# Fitting a nanobody to a Rieske domain

How can one binder satisfy a surface where aromatic rings and prolines lie among histidines, an arginine and a glutamate? The rings offer nonpolar packing, while the polar groups need partners to replace the water they lose. This site belongs to a Rieske 2Fe-2S domain-containing protein from an Acidobacteriota bacterium, and the binder is a 124-residue nanobody. Every structure and binding outcome here comes from computation rather than experiment.

Target sequence: MSDKRLYKIATKDEIKPGSGKSVNVGRDTIAIFNFDGEFYALDDLCPHRGAPLCEGFLDAGKVFCPWHCFDFNLKTGESETIPSMRVQAYELKIDGDDIYLLY

Starting nanobody: QVQLVESGGGLVQAGDSLTLSCAASGRTSSISTLGWFRQHPGKEREFVASIEVSRGRTYYADSVKGRFTISRDDVKNMVYLQMNSLKPEDTAVYYCAAADISYLGGEYEIKDYWGQGTQVTVSS

Here is the predicted structure of the unmutated complex.
Amino acid sequence: MSDKRLYKIATKDEIKPGSGKSVNVGRDTIAIFNFDGEFYALDDLCPHRGAPLCEGFLDAGKVFCPWHCFDFNLKTGESETIPSMRVQAYELKIDGDDIYLLY
Amino acid sequence: QVQLVESGGGLVQAGDSLTLSCAASGRTSSISTLGWFRQHPGKEREFVASIEVSRGRTYYADSVKGRFTISRDDVKNMVYLQMNSLKPEDTAVYYCAAADISYLGGEYEIKDYWGQGTQVTVSS
């Protein structure tokens, strides 16, 4: 709701296309992804075994967990493979080269 | 259905190297990923490294990148974890693990297999 704030968490240069980076914000670890020049944010820890999604493979608008290869949609955090499984997705604001997380 | 047996753990000094081995046997044809997790005293198991069976892609937790290397010998059905530049913080029980993802009745099912664990202790 309106109680969220913007946190500068990265610049575009820090996250190469096809890769992700984890950042700590509050009590959460959040993965920031660059997929085809577009940036996305999800909880970093896969709910199955806590494998870091920021290290996962990116394809077709999804990140794949490094352990079980479950897909998570980069926009929604939902898994097509296991519909009951999801991670929290976060909103990003881009200002020039700066990436802000709405948290 | 899948048995995993670790070996190679032990007591070493900080800065030393150690190689863990894991032999996989049984019904391994549906295993998608092999890897290593570790459990520090009083903590939950945490991801260390994995390797995809089909494509050979490797993944590492940030805390071990550049120091640990996962590899696989598909002829011997072995997976290895080379641990270099060991730190006291690496002290843990290390578990070999396998991820089996099956599709039954229009639904995916996840089953993880675990070895018994091997202790690695790194003294300062």

Numbering runs sequentially along each chain and follows no antibody scheme. All substitutions are in the binder, and each variant is built on and compared with the best design so far, the incumbent.

## p.Gly35Asn + p.Ala97Ser

If we introduce p.Gly35Asn + p.Ala97Ser, should we expect the binder to improve? No, expect a steep decline, with no reliable pose. Gly35 in CDR1 only grazes target Trp67, while Ala97 in CDR3 packs against it. Larger, more polar groups may crowd the indole ring, although neither substitution can be blamed individually.

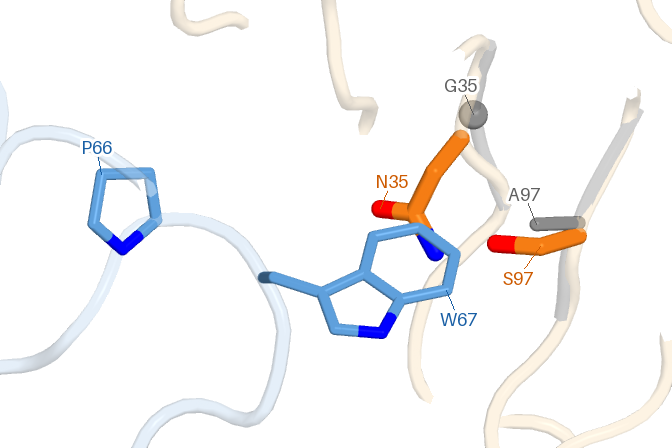
p.Gly35Asn + p.Ala97Ser, overlaid on the earlier pose near target Pro66 and Trp67, with old side chains gray, new ones orange and target residues blue. Only one of the repeated predictions is pictured each time, with dashes for its possible hydrogen bonds; the description keeps to bonds found in a majority of the models.

## p.Asp112Glu

Is p.Asp112Glu expected to enhance or reduce affinity? It is expected to reduce it sharply, and the pose becomes uncertain. Asp112 in CDR3 hydrogen-bonds to target His48 and Trp67 and forms a salt bridge with Arg49. Glutamate keeps the charge but adds a methylene, which may misplace the carboxylate in this version of the loop.

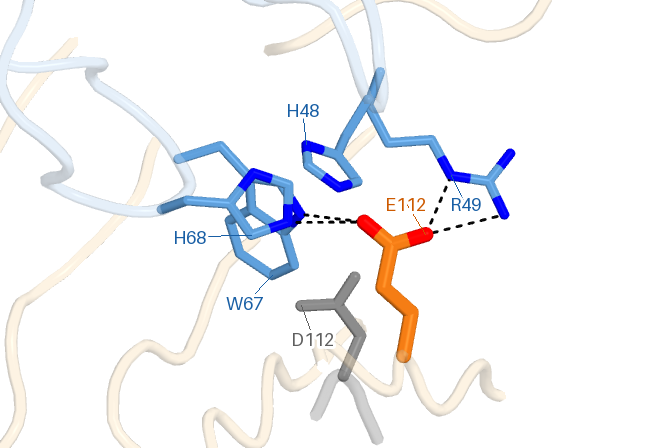
p.Asp112Glu beside target His48, Arg49, Trp67 and His68.

## p.Tyr59Phe

Is my colleague right to predict that p.Tyr59Phe binds more poorly than the incumbent? Yes, it fares far worse in the model and finds no dependable pose. Tyr59 in CDR2 rests against target Glu55, Gly56 and Pro66. Phenylalanine lacks only the hydroxyl, which has no evident hydrogen bond to the target, so the contacts leave this result unexplained.

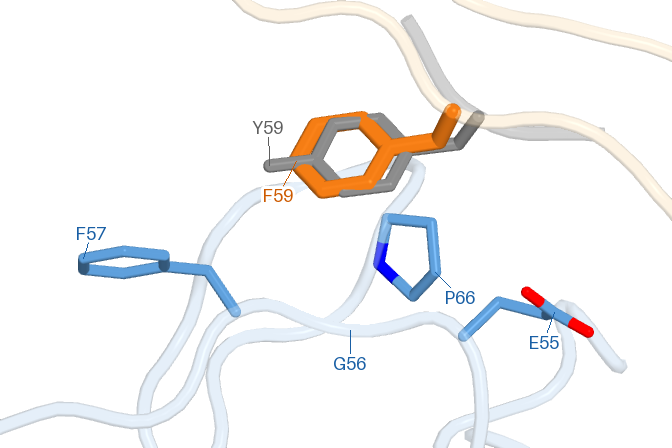
p.Tyr59Phe beside target Glu55, Gly56, Phe57 and Pro66.

## p.Tyr108Gln

Does p.Tyr108Gln leave predicted affinity intact? No, it drops. Tyr108 in CDR3 packs on target Thr81, whereas the flexible, polar glutamine makes no lasting contact. Binder Asp112 also trades its hydrogen bond to target His48 for one to His68, which binder Ala99 now touches. Lost packing at position 108 is a plausible cause.

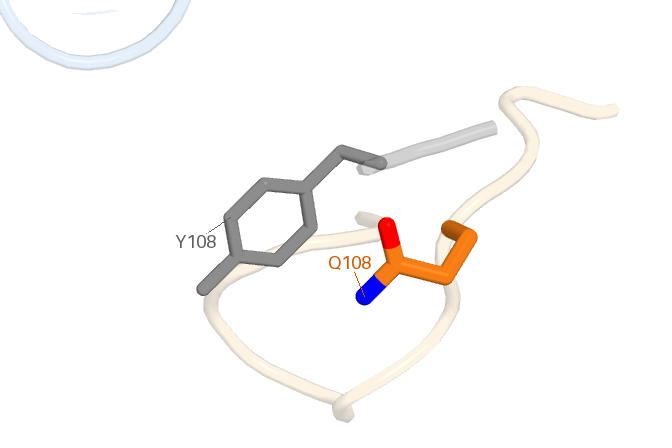
p.Tyr108Gln, with the old binder overlaid on the new pose and no target residue close enough to draw.

## p.Ser50Asn + p.Tyr59Phe

What verdict does p.Ser50Asn + p.Tyr59Phe earn? A very unfavourable one: predicted binding falls steeply and no trustworthy pose emerges. Ser50 in CDR2 hydrogen-bonds to the backbone of target Pro66 and lies against Trp67, where asparagine may be too large. However, p.Tyr59Phe does comparable harm alone, so we learn only that asparagine does not rescue it.

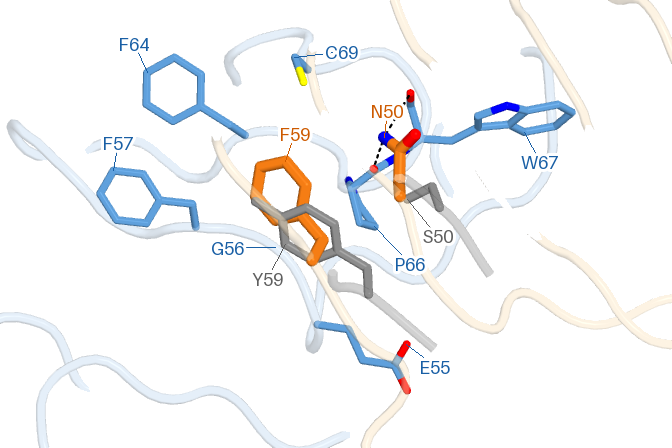
p.Ser50Asn + p.Tyr59Phe among target residues including Glu55, Pro66 and Trp67.

## p.Ile101Glu

Should we expect p.Ile101Glu to improve the binder? No, expect a decline. Ile101 in CDR3 packs on target His68 and Phe70. Glutamate stays against His68 and hydrogen-bonds to it but loses Phe70, while binder Asp112 again switches from target His48 to His68. The new bond probably cannot repay the lost packing and the cost of stripping water from a carboxylate.

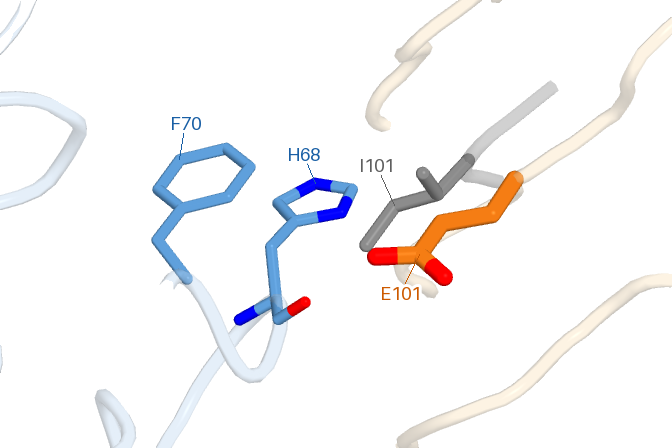
p.Ile101Glu beside target His68 and Phe70.

## p.Ala99Phe

Would p.Ala99Phe be expected to raise or lower affinity? It is expected to lower it greatly, leaving no convincing pose. Ala99 in CDR3 sits against target Trp67. Aromatic rings often pair well, but where a methyl group already reaches the indole, there is probably no room for another ring.

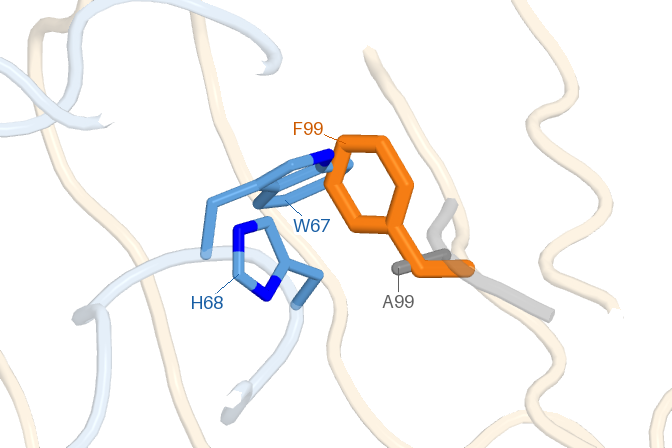
p.Ala99Phe, overlaid on the earlier pose near target Trp67 and His68.

## p.Arg57Trp

My colleague predicts weaker binding for p.Arg57Trp; does the model agree? Yes, it does. Binder Arg57 in CDR2 packs on target Phe57, and tryptophan does too. Binder Glu52 and Asp112 even gain packing on target Cys69 and Arg49, respectively. The contacts do not explain the decline, though arginine may offer a cation–π attraction that tryptophan cannot.

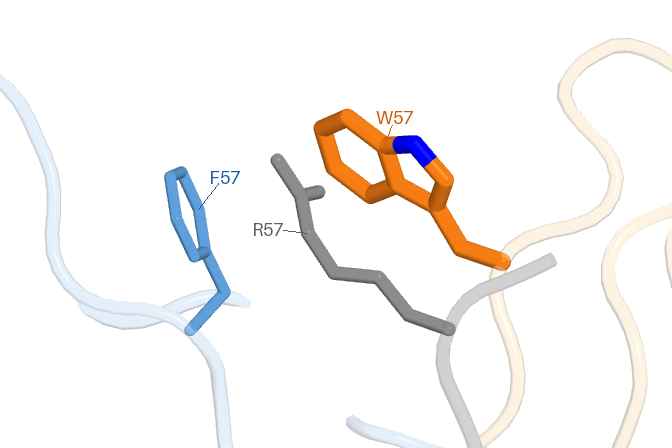
p.Arg57Trp beside target Phe57.

## p.Ile110Tyr

Does predicted affinity survive p.Ile110Tyr intact? No, it falls. Ile110 in CDR3 packs on target His48 and Phe70, and tyrosine keeps both while adding His68. Yet binder Ile101 loses target Phe70, and binder Asp112 moves its hydrogen bond from target His48 to His68. The larger ring seems to gain contact at its neighbours' expense.

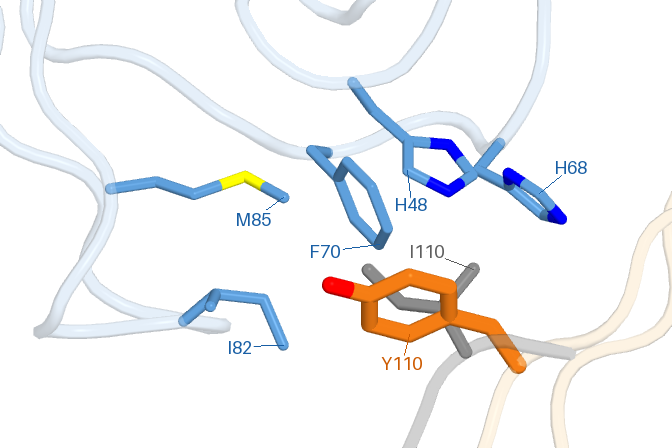
p.Ile110Tyr among target residues including His48, His68 and Phe70.

## p.Asp112Leu

How should we judge p.Asp112Leu? As strongly unfavourable: predicted binding plunges, and the binder cannot be placed with confidence. Leucine branches like aspartate but can neither pair with target Arg49 nor hydrogen-bond to His48 and Trp67. Those polar groups are presumably left without a partner.

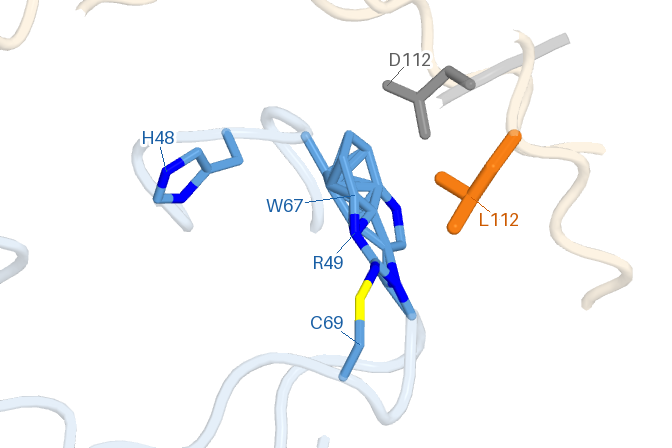
p.Asp112Leu beside target His48, Arg49, Trp67 and Cys69.

## p.Tyr108Pro

If we introduce p.Tyr108Pro, should we expect an improvement? Yes, predicted binding improves, and this variant becomes the incumbent. Proline keeps the tyrosine's contact with target Thr81 and adds Phe70. Binder Glu107 now reaches target Ile82 and Pro83, and binder Glu52 meets target Cys69, although binder Ile101 leaves target His68. Proline's compact ring restricts the backbone, which may settle CDR3 against this largely nonpolar patch.

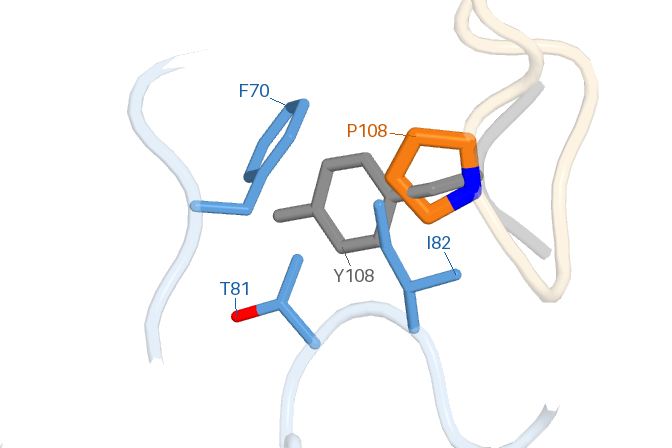
p.Tyr108Pro beside target Phe70, Thr81 and Ile82.

## p.Ala97Ile + p.Asp112Asn

Is p.Ala97Ile + p.Asp112Asn expected to enhance or reduce affinity? A severe reduction is expected, with no credible pose. Isoleucine adds bulk where Ala97 meets target Trp67. Asparagine can still form hydrogen bonds, but it lacks the charge that pairs Asp112 with target Arg49. Either change could be responsible, and the incumbent stays.

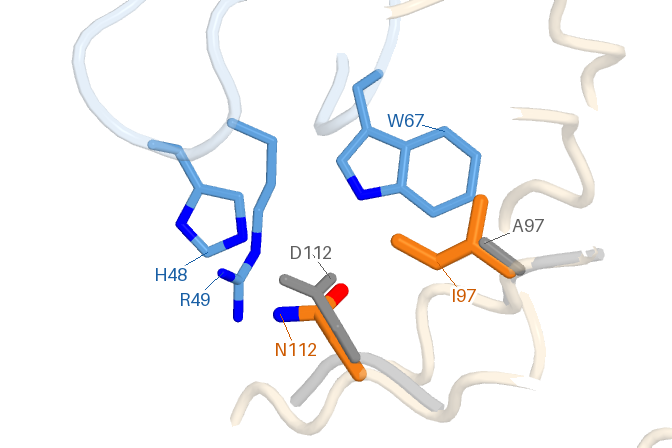
p.Ala97Ile + p.Asp112Asn, overlaid on the earlier pose near target His48, Arg49 and Trp67.

## p.Tyr59Ala

Is my colleague correct to expect poorer binding from p.Tyr59Ala? No, it is predicted to bind more strongly and becomes the incumbent, keeping Pro108. Here Tyr59 touches target Gly56 and Pro66, whereas alanine touches Glu55 and Pro66.

The backbone of binder Tyr60 gains a hydrogen bond to target Glu55, and binder Asp62 no longer holds its like charge close to that glutamate. Removing the ring may let this edge seat more comfortably, despite some lost packing elsewhere. Phenylalanine keeps the bulk, so it would offer no such relief.

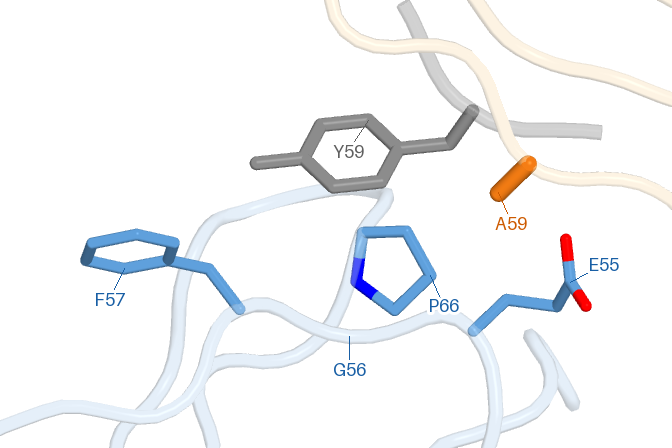
p.Tyr59Ala beside target Glu55, Gly56, Phe57 and Pro66.

## p.Tyr103Leu + p.Asp112Glu

Does p.Tyr103Leu + p.Asp112Glu leave predicted affinity unchanged? No, it rises, and both substitutions join Ala59 and Pro108 in the new incumbent. Tyr103 in CDR3 packs on target Thr81, which leucine only brushes, while binder Pro108 regains contact with target Phe70 and Thr81. Glu112 keeps the salt bridge to target Arg49 and the hydrogen bond to Trp67, but drops the one to His68.

On the starting design, p.Asp112Glu alone is predicted to be very harmful. The altered surroundings may now accommodate its length, but neither member of this pair can be credited separately.

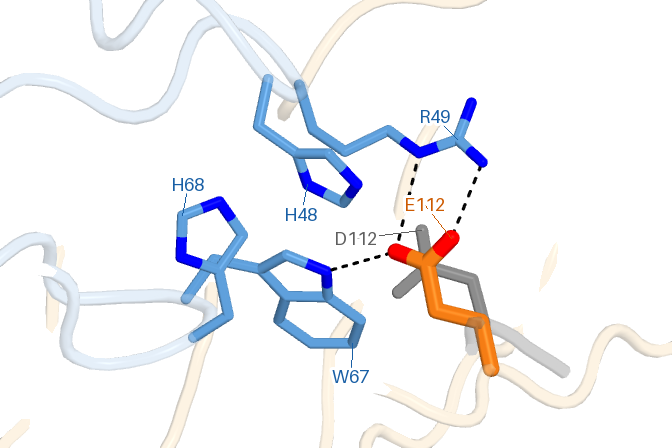
p.Asp112Glu beside target His48, Arg49, Trp67 and His68.

## p.Arg57Lys + p.Pro108Phe

What is the verdict on p.Arg57Lys + p.Pro108Phe? Unfavourable, as predicted binding goes down. Lysine keeps the arginine's contact with target Phe57 and adds a hydrogen bond to the backbone of Glu55. Phenylalanine retains target Phe70 and Thr81 but loses Ile82, and binder Ser50 slips off target Trp67. Giving up proline's rigidity could be costly, though the two effects cannot be separated.

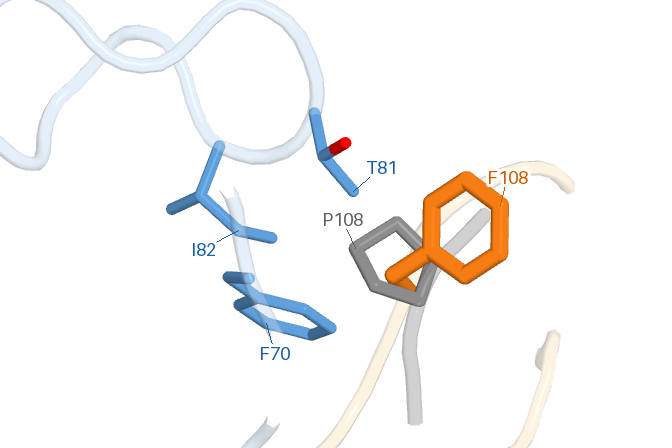
p.Pro108Phe beside target Phe70, Thr81 and Ile82.

## p.Ser50Thr

Should we expect a better binder from p.Ser50Thr? No, expect a decline. Threonine touches target Pro66 but loses serine's hydrogen bond to that backbone and its packing on Trp67. Binder Glu112 gains a hydrogen bond and packing with target His48, without making up the difference. The added methyl probably turns the hydroxyl away from its partner.

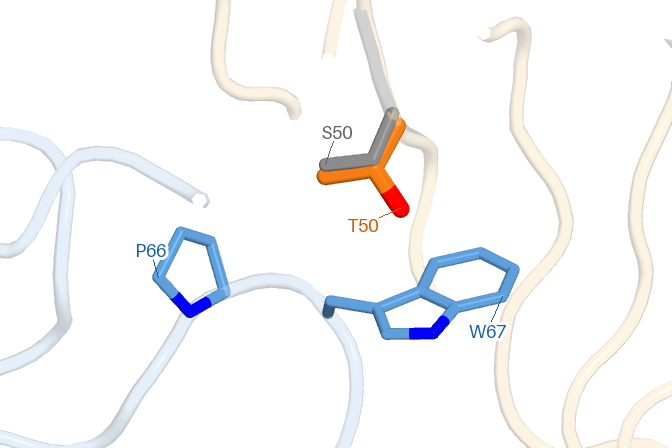
p.Ser50Thr beside target Pro66 and Trp67.

## What this target wants

The best design carries p.Tyr59Ala + p.Tyr103Leu + p.Tyr108Pro + p.Asp112Glu. It is predicted to bind far better than the starting nanobody, with a confidently modelled interface.

Final sequence: QVQLVESGGGLVQAGDSLTLSCAASGRTSSISTLGWFRQHPGKEREFVASIEVSRGRTAYADSVKGRFTISRDDVKNMVYLQMNSLKPEDTAVYYCAAADISLLGGEPEIKEYWGQGTQVTVSS

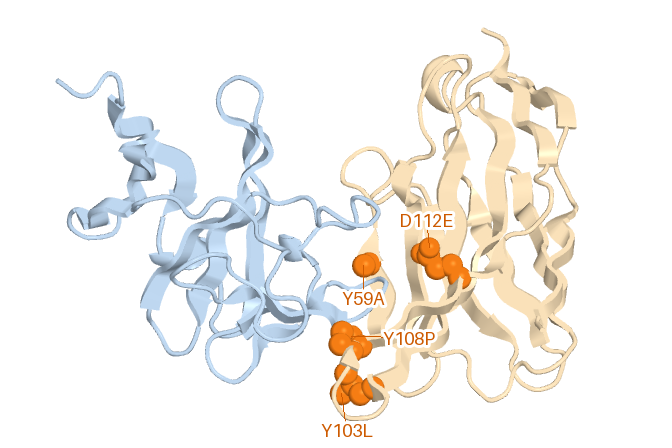
The final complex, with the target pale blue, the binder pale orange and side chains that differ from the start as orange spheres.

The predictions favour small side chains around target Trp67. Binder Ala97 and Ala99 pack against it, while Thr33 and Ser50 also hydrogen-bond to the backbones of target Trp67 and Pro66, respectively. Framework Phe37 covers target Arg49 and Trp67, and Phe47 covers target Ala51 and Pro52.

They also favour a carboxylate at binder position 112, facing target Arg49 and Trp67, with its preferred length apparently depending on the surroundings. The target patch of His68, Phe70, Thr81 and Ile82 suits nonpolar residues of modest size: binder Ile101, Pro108 and Ile110. At the other edge, binder Ala59 accompanies a backbone hydrogen bond from Tyr60 and a salt bridge from Lys65 to target Glu55, while binder Arg57 rests on target Phe57.

The predictions argue against added bulk near target Trp67, loss of the charge at binder position 112, polar replacements at 101 or 108, and larger rings at 57 or 110. An extra contact is a poor guide if it displaces ones the binder already makes.